The binder covered a largely helical surface of a bacterial DinB-like domain-containing protein, where aromatic and aliphatic side chains lay among charged ones and bordered on short loops. It was a 68-residue minibinder that met this surface with two helices.

Target sequence: MKTRVNFLRELLIQAYEGSRWHSFKAAIKGLTPDEALWRPPGGYRGFRWADGSILRIIFHLGADKIVQIATAFGEGAIDWTAMEHRFKAMGGDLEAALQIAQEGHEAALDALAPLSDDDLGVERPYWGGGRMSTGDLFLMLAEHDFYHAGQIQYIRGLYAAQKEASA

Starting binder sequence: DDDDDVSSEIESEERGKELFSLLKFALDGLFRQLDRAFRGEPDIDDFFFYFFLFQFVMREIREWLYNP

Predicted starting complex, target first:
């Protein structure tokens, strides 16, 4: 049975590139390096991986999938420290972040592809020492793309408004 | 028995397609409301409609993933 696996595959694709409104690829359409580096005024006081910029969101979106898949399926051979070093070695720029985003998307699809619906109940290692069901893992990865697509669109709205006020 | 299995799988697939359609509709609605807000044309009633629809649909998807 692959009815639920196929749903999750289509949802991952939808979240990454399937909609002009709510997908990651739509959110970054026409994004320039200057806009990607822009940080909304007021400073950022959130997650350690973030600095308020779209650049860090794109990197995180891709790196999270790589790390989660490696943890759940690959004995945790790739961790956040490794991804930060790799990003830096690649130049730490928009092009590098977009490559990591694409690689993360492909890693999620590749891990899902051989599974059956019966596999979705299997609990797997999750970062931080926890465990998560296979179905919830892939659902979360798709939700994560929708979430960050919304964040990116919001920051781009702020950027556009800031530039207009400065003109 | 075989007919029951096929019928149950068809119903499950149809439910999955329905939930996927509703999710896309809710997400499209939410993202359009974000765009409308930056154009100075927010519609708070529509935002809450799509927000609650999204929350409802996500709950239904999670239940469907593990229930035949």
């Amino acid at each position: 049975m692959k009815t639920r696996v196929n749903f999750l595959r289509e949802l991952l694709i939808q979240a990454y590139e399937g909609s002009r409104w709510h997908s990651f690829k739509a959110a970054i359409k026409g994004l320039t390096p200057d806009e990607a580096l822009w940080r909304p005024p007021g400073g950022y006081r959130g997650f350690r991986w973030a600095d308020g910029s779209i650049l860090r969101i794109i990197f995180h979106l891709g790196a999270d999938k790589i790390v989660q898949i490696a943890t759940a399926f690959g004995e945790g051979a790739i961790d956040w420290t490794a991804m930060e070093h790799r990003f830096k070695a690649m130049g730490g720029d928009l092009e590098a972040a977009l490559q990591i985003a694409q690689e993360g998307h492909e890693a999620a699809l590749d891990a899902l592809a051989p599974l059956s619906d019966d596999d979705l109940g299997v609990e797997r290692p999750y970062w931080g020492g926890g465990r998560m069901s296979t179905g919830d893992l892939f659902l979360m990865l798709a939700e994560h793309d929708f979430y960050h697509a919304g964040q990116i669109q919001y920051i781009r709205g702020l950027y556009a408004a800031q530039k207009e006020a400065s003109a | 028995d075989d007919d029951d299995d096929v019928s149950s799988e068809i119903e499950s697939e149809e439910r999955g397609k329905e939930l996927f359609s509703l999710l896309k509709f809710a997400l499209d609605g939410l993202f359009r409301q974000l765009d409308r807000a930056f154009r100075g044309e927010p519609d708070i009633d529509d935002f809450f409609f799509y927000f609650f629809l999204f929350q409802f649909v996500m709950r239904e998807i999670r239940e469907w993933l593990y229930n035949p």

All structures and binding outcomes were computed, not measured. Each step mutated the template, meaning the best design so far. Mutated residues belong to the binder, and the partners they touched belong to the target.

The first step, Trp64→Tyr, replaced a ring in the second helix that lay against target Thr3, Arg4 and Phe7. I read the prediction as a large loss for binding. The variant could not be placed reliably, possibly because a smaller ring covered this patch less well.

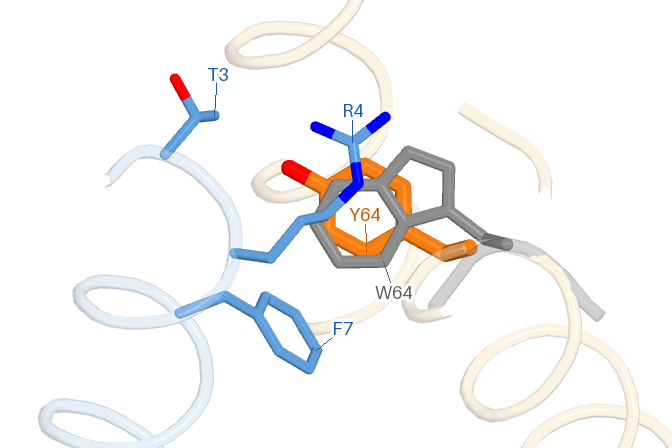
Trp64→Tyr beside Thr3, Arg4 and Phe7, with the old side chain gray, the new one orange and target residues blue. The close-ups each come from a single predicted structure, whose polar contacts are dashed; the text follows the consensus of the predictions, so the two can differ.

Asp35→Val + Pro68→Glu changed an aspartate resting on target Trp21 and a terminal proline that grazed Arg4. Relative to the template, the predicted association weakened greatly. No dependable structure emerged to explain why.

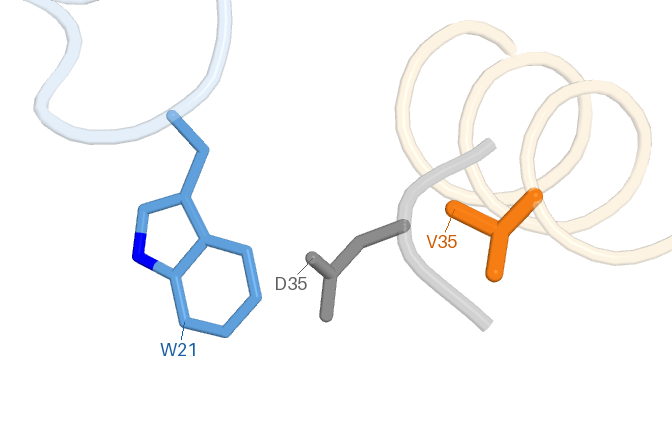
Asp35→Val beside target Trp21.

Phe54→Tyr added a hydroxyl to a second-helix ring that had no lasting contact with the target. The variant's predicted binding was judged better, and it became the template. Tyr54 hydrogen-bonded to target Glu143, which suggested that a donor had given the idle ring a way to engage the carboxylate.

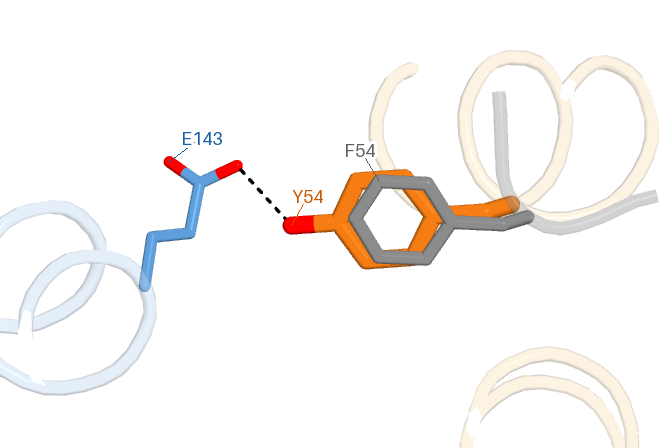
Phe54→Tyr beside target Glu143.

Ser12→Ala + Asn67→Ser replaced a first-helix serine hydrogen-bonded to target Arg4 and a tail asparagine that brushed it. The model estimated that binding improved, and both mutations were carried forward. Ala12 made little contact, but Ser67 formed side-chain and backbone hydrogen bonds with Arg4, and binder Pro68 added a backbone bond. Holding the arginine from the tail may have helped, although neither mutation was tested alone.

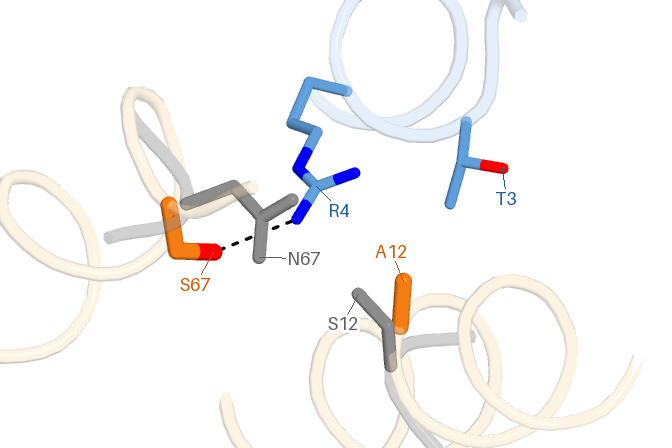
Ser12→Ala + Asn67→Ser beside target Thr3 and Arg4.

Phe20→Ser + Leu65→Asp altered both helices: Phe20 covered target Phe7, Glu10, Leu11 and Gln14, while Leu65 sat against Arg4, Leu8 and Gly135. I took the computed result as a severe loss. The complex had no reliable arrangement, plausibly because both hydrophobic patches had lost their nonpolar cover.

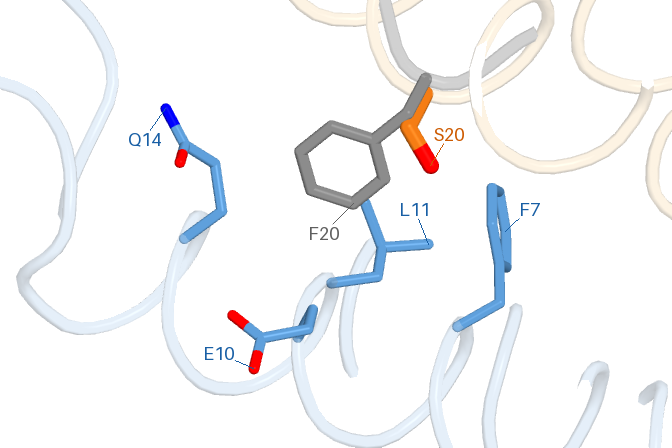
Phe20→Ser, laid onto the template's pose, beside target Phe7, Glu10, Leu11 and Gln14.

Phe20→Tyr + Phe31→Trp enlarged two first-helix rings, the latter touching target Trp21, His22, Ala149, Gly150 and Gln153. The modelled association was weaker than the template's. Trp31 kept those partners, whereas Tyr20 hydrogen-bonded to Gln14 but left Phe7 and Glu10, perhaps a poor exchange for the lost packing.

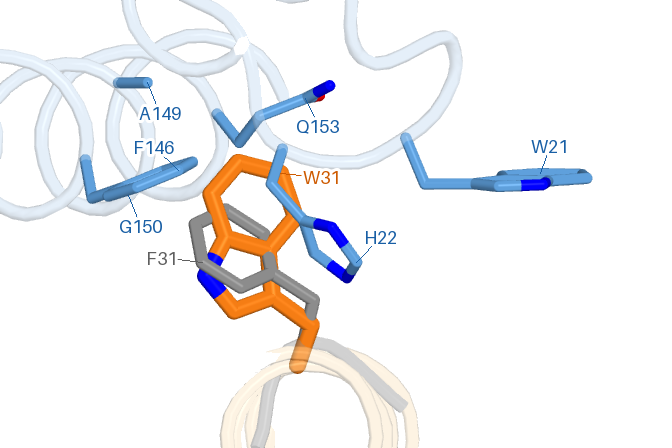
Phe31→Trp among target Trp21, His22, Phe146 and Gln153.

Met58→Tyr + Trp64→Leu changed a methionine lying on target Leu139 and Glu143, and the tryptophan over Thr3, Arg4 and Phe7. Predicted binding was judged far worse. Tyr58 retained its partners, but Leu64 kept only its contact with Phe7 and the backbone bond to Arg4. As in the first step, this suggested a need for a broad ring, though Tyr58 may also have contributed.

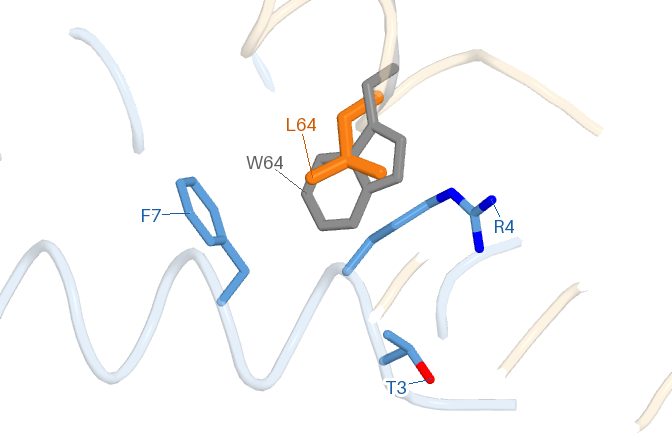
Trp64→Leu beside target Thr3, Arg4 and Phe7.

Phe20→Tyr + Leu65→Tyr put phenols at the contacts with target Phe7 and Leu8, respectively. By the model's estimate, binding diminished sharply. No trustworthy structure resulted, so crowding by the bulkier residue 65 remained a conjecture.

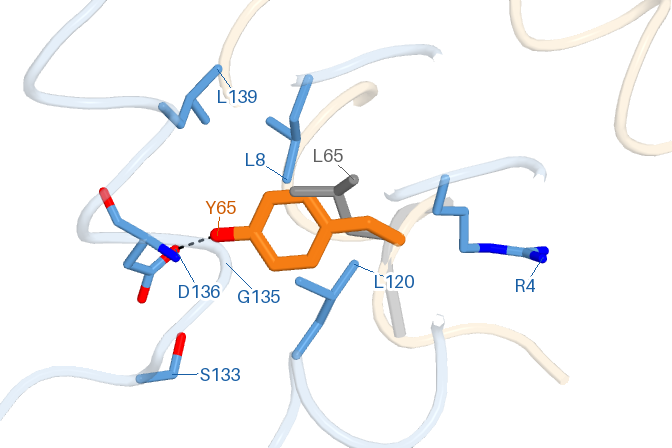
Leu65→Tyr among target Arg4, Leu8, Leu120 and Gly135.

Ala12→Leu + Glu13→Asp changed two neighbors that only skimmed target Thr3 and, for Ala12, Arg4. To my eye, the prediction was a large loss. Asp13 rested on Thr3 and Leu12 on Asn6 and Phe7, while binder Ile10, Glu11 and Leu19 gained contacts. The first helix seemed to have shifted, perhaps to accommodate the leucine.

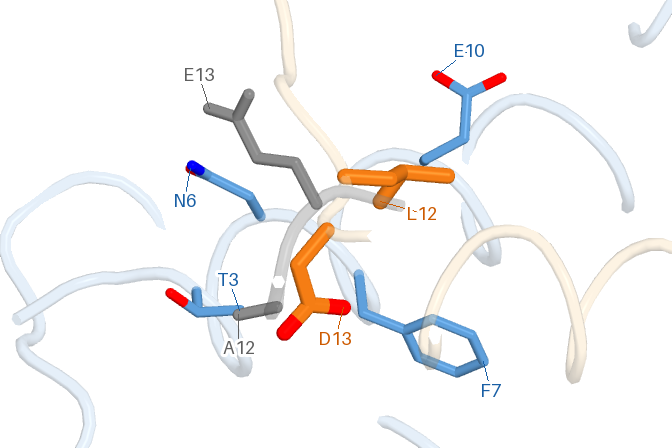
Ala12→Leu + Glu13→Asp beside target Thr3, Asn6, Phe7 and Glu10, with the old binder laid onto the new pose.

Gly16→Lys introduced a long, charged side chain where the first helix had scarcely reached target Phe7. Against the template, the predicted association weakened greatly. Lys16 lay on Thr3 and Phe7 and formed a salt bridge with Glu10. These contacts did not explain the loss, although confining a lysine at the interface may have been costly.

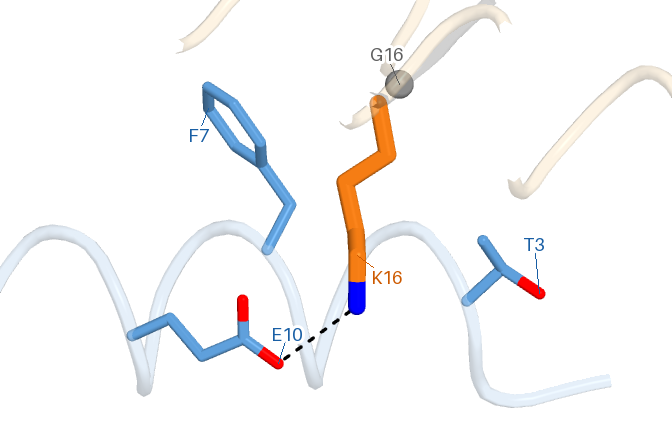
Gly16→Lys beside target Thr3, Phe7 and Glu10.

Phe38→Tyr + Leu65→Ala modified a ring on target Gly157 and Leu158 and shortened the leucine beside Leu8. This variant's computed binding was rated far worse. Its position on the target was uncertain, and either lost leucine packing or the added hydroxyl could have been responsible.

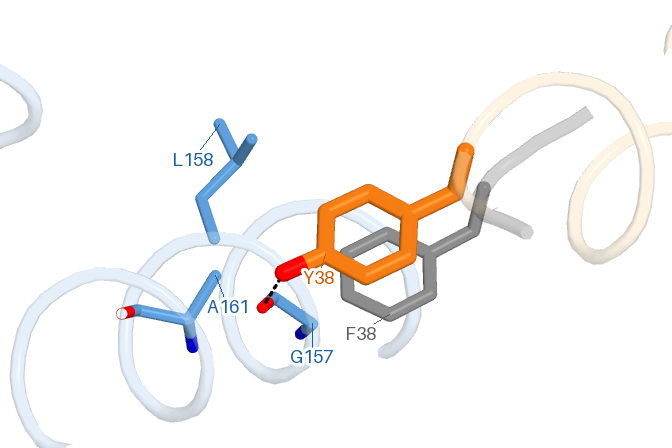
Phe38→Tyr beside target Gly157, Leu158 and Ala161.

Phe31→Arg + Pro68→Glu replaced the ring spanning target Trp21, His22, Ala149, Gly150 and Gln153, and the proline bonded through the backbone to Arg4. The model estimated a steep fall in binding. Arg31 hydrogen-bonded to Gln153 and the Trp21 backbone but left Ala149 and Gly150, while Glu68 hardly met Arg4. The new polar bonds apparently could not repay these losses.

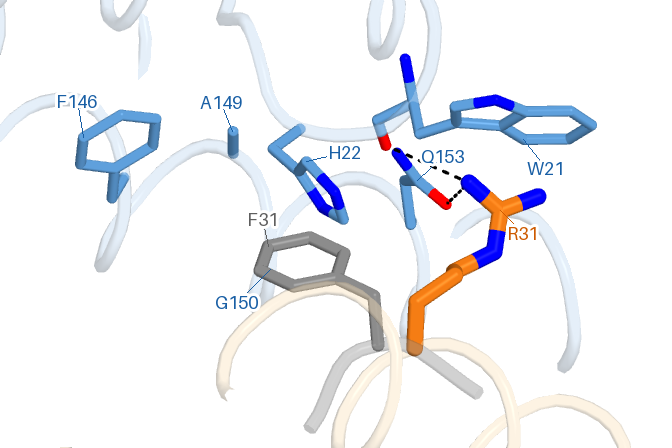
Phe31→Arg among target Trp21, His22, Ala149, Gly150 and Gln153.

Leu65→Met exchanged the branched side chain on target Arg4, Leu8 and Gly135 for a more flexible one. I regarded the prediction as essentially neutral, and the template stayed. Met65 kept these partners and reached Leu120, so a similarly sized nonpolar chain seemed to serve about equally well.

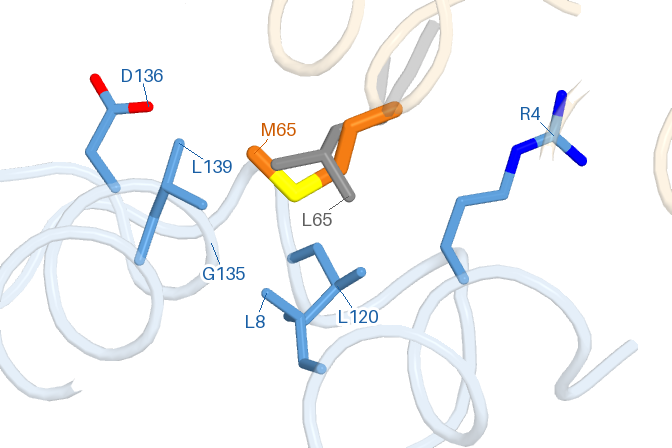
Leu65→Met among target Arg4, Leu8, Leu120 and Gly135.

Phe20→Glu + Tyr54→Phe removed the ring over target Phe7 and Leu11 and the hydroxyl bonded to Glu143. The modelled association was about the same as that of the template, which was retained. Phe54 still lay against Glu143, while binder Glu20, Leu23 and Lys24 met target Trp21, and Lys24 bonded to the Arg20 backbone. These new loop contacts may have offset what was removed.

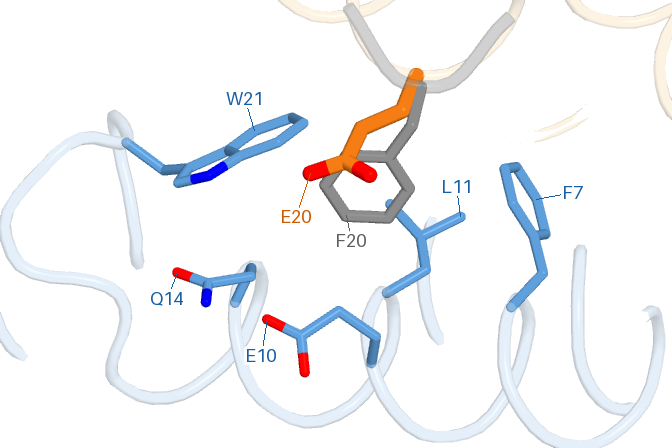
Phe20→Glu with target Phe7, Glu10, Leu11, Gln14 and Trp21.

Phe20→Ser, now alone, removed the same ring from target Phe7, Glu10, Leu11 and Gln14. Predicted binding was judged worse. Ser20 only grazed Phe7 and, unlike glutamate, brought no new contact with Trp21, which probably left the lost packing uncompensated. The steeper decline when it was paired with Leu65→Asp implicated the aspartate too.

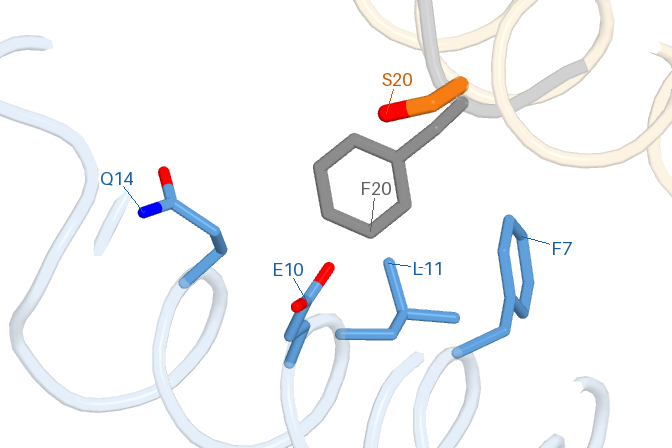
Phe20→Ser beside target Phe7, Glu10, Leu11 and Gln14.

Phe20→Tyr + Tyr66→Pro changed that ring again, along with a tyrosine that rested on target Leu120, Gly121 and Gly135 and hydrogen-bonded to Ser133 and Asp136. The model estimated diminished binding. Tyr20 again left Phe7 and Glu10, and Pro66 touched Arg4 and Leu120 without the tyrosine's hydrogen bonds. Either loss could have mattered.

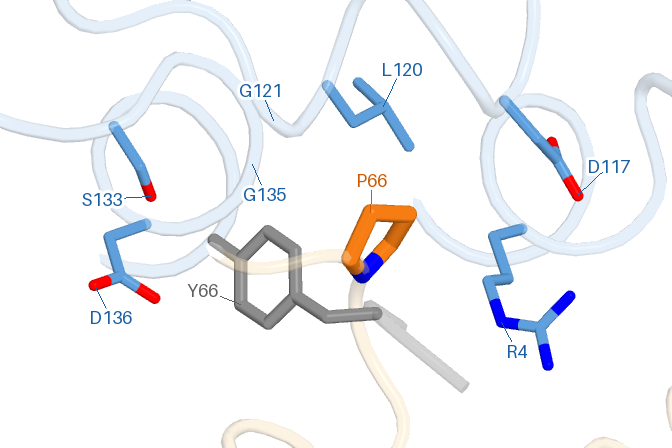
Tyr66→Pro among target Arg4, Leu120, Ser133 and Asp136.

Leu65→Lys placed a charge at the contact with target Arg4, Leu8 and Gly135. As I read it, the prediction was a large loss. Lys65 formed a salt bridge with Asp136 but abandoned Arg4 and Leu8, and binder Tyr66 came off Leu120 and Gly121. An ion pair appeared to be a poor substitute for nonpolar packing here.

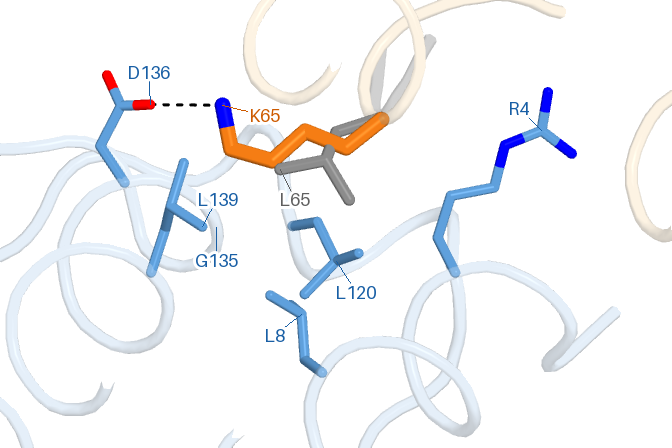
Leu65→Lys among target Arg4, Leu8, Gly135 and Asp136.

Phe20→Trp + Leu65→Tyr enlarged the side chains facing target Phe7 and Leu8, respectively. Relative to the template, the computed association was far weaker. As with the earlier Tyr65 variant, no reliable complex emerged, consistent with limited room there, although tyrosine was never tested alone.

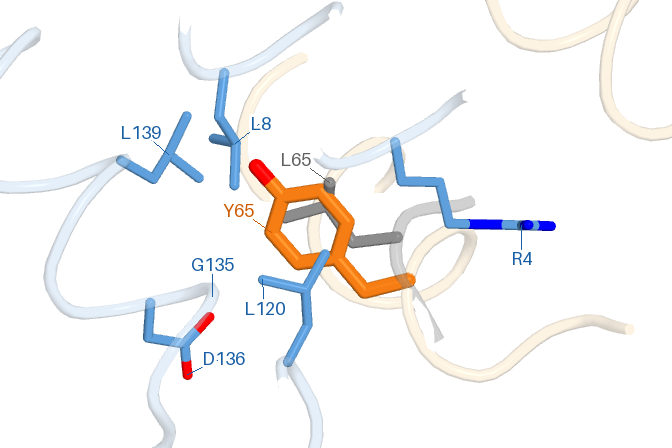
Leu65→Tyr among target Arg4, Leu8, Gly135 and Leu139.

Leu27→Tyr + Ser67→Gln replaced a first-helix leucine on target His22 and Phe146 and the serine bonded to Arg4. Predicted binding was judged better, and both mutations were kept. Tyr27 lay against Trp21, His22 and Phe146 and hydrogen-bonded to the backbones of the latter two, while Gln67 kept only the backbone bond to Arg4. Binder Phe20 and Lys24 also reached Trp21. A ring offering both packing and a polar tip plausibly suited this site, but the two mutations' effects were not separated.

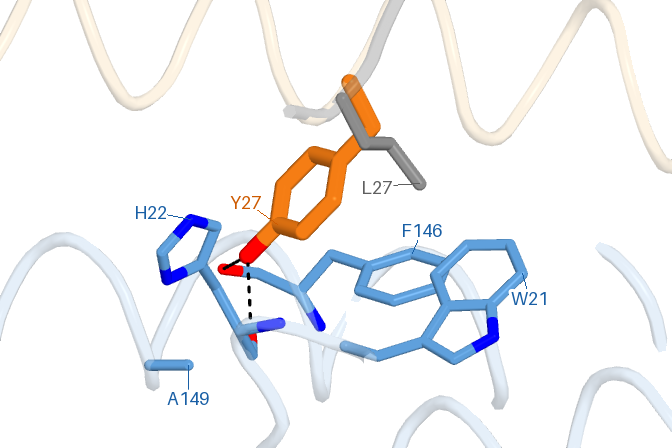
Leu27→Tyr among target Trp21, His22, Phe146 and Ala149.

This variant was the best overall. It differed from the start by Ser12→Ala + Leu27→Tyr + Phe54→Tyr + Asn67→Gln and was predicted to bind far better, with a confidently modelled interface.

Final binder sequence: DDDDDVSSEIEAEERGKELFSLLKFAYDGLFRQLDRAFRGEPDIDDFFFYFFLYQFVMREIREWLYQP

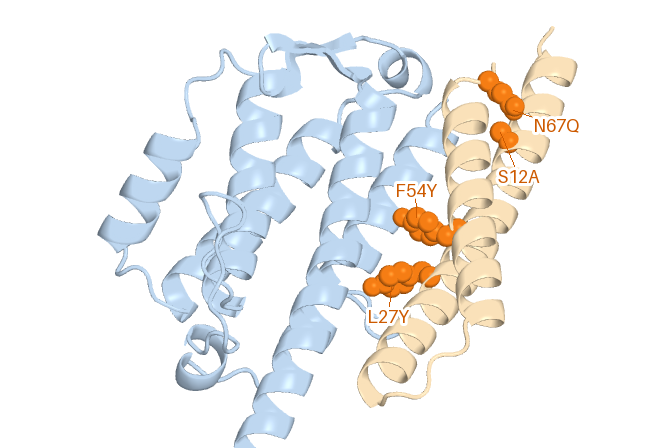
The final complex, with the target pale blue, the binder pale orange and side chains that differ from the start as orange spheres.

The predictions favored a broad tryptophan at binder position 64, over target Thr3, Arg4 and Phe7, and leucine or methionine at 65, against Leu8. Phenylalanine remained the choice at 20, 31 and 38, although the last two were changed only in pairs, and glutamate at 20 was tolerated in one pair that gained contacts with Trp21. The best design combined packing with hydrogen bonds through tyrosines at 27, 54 and 66, facing target His22, Glu143 and Asp136 respectively, and held Arg4 with its tail. The predictions argued against charge at 65, a smaller residue at 64, serine at 20, lysine at 16 and, less certainly, bulk at 12 or 65. Overall, they favored polar bonds added to intact hydrophobic packing over bonds gained at its expense.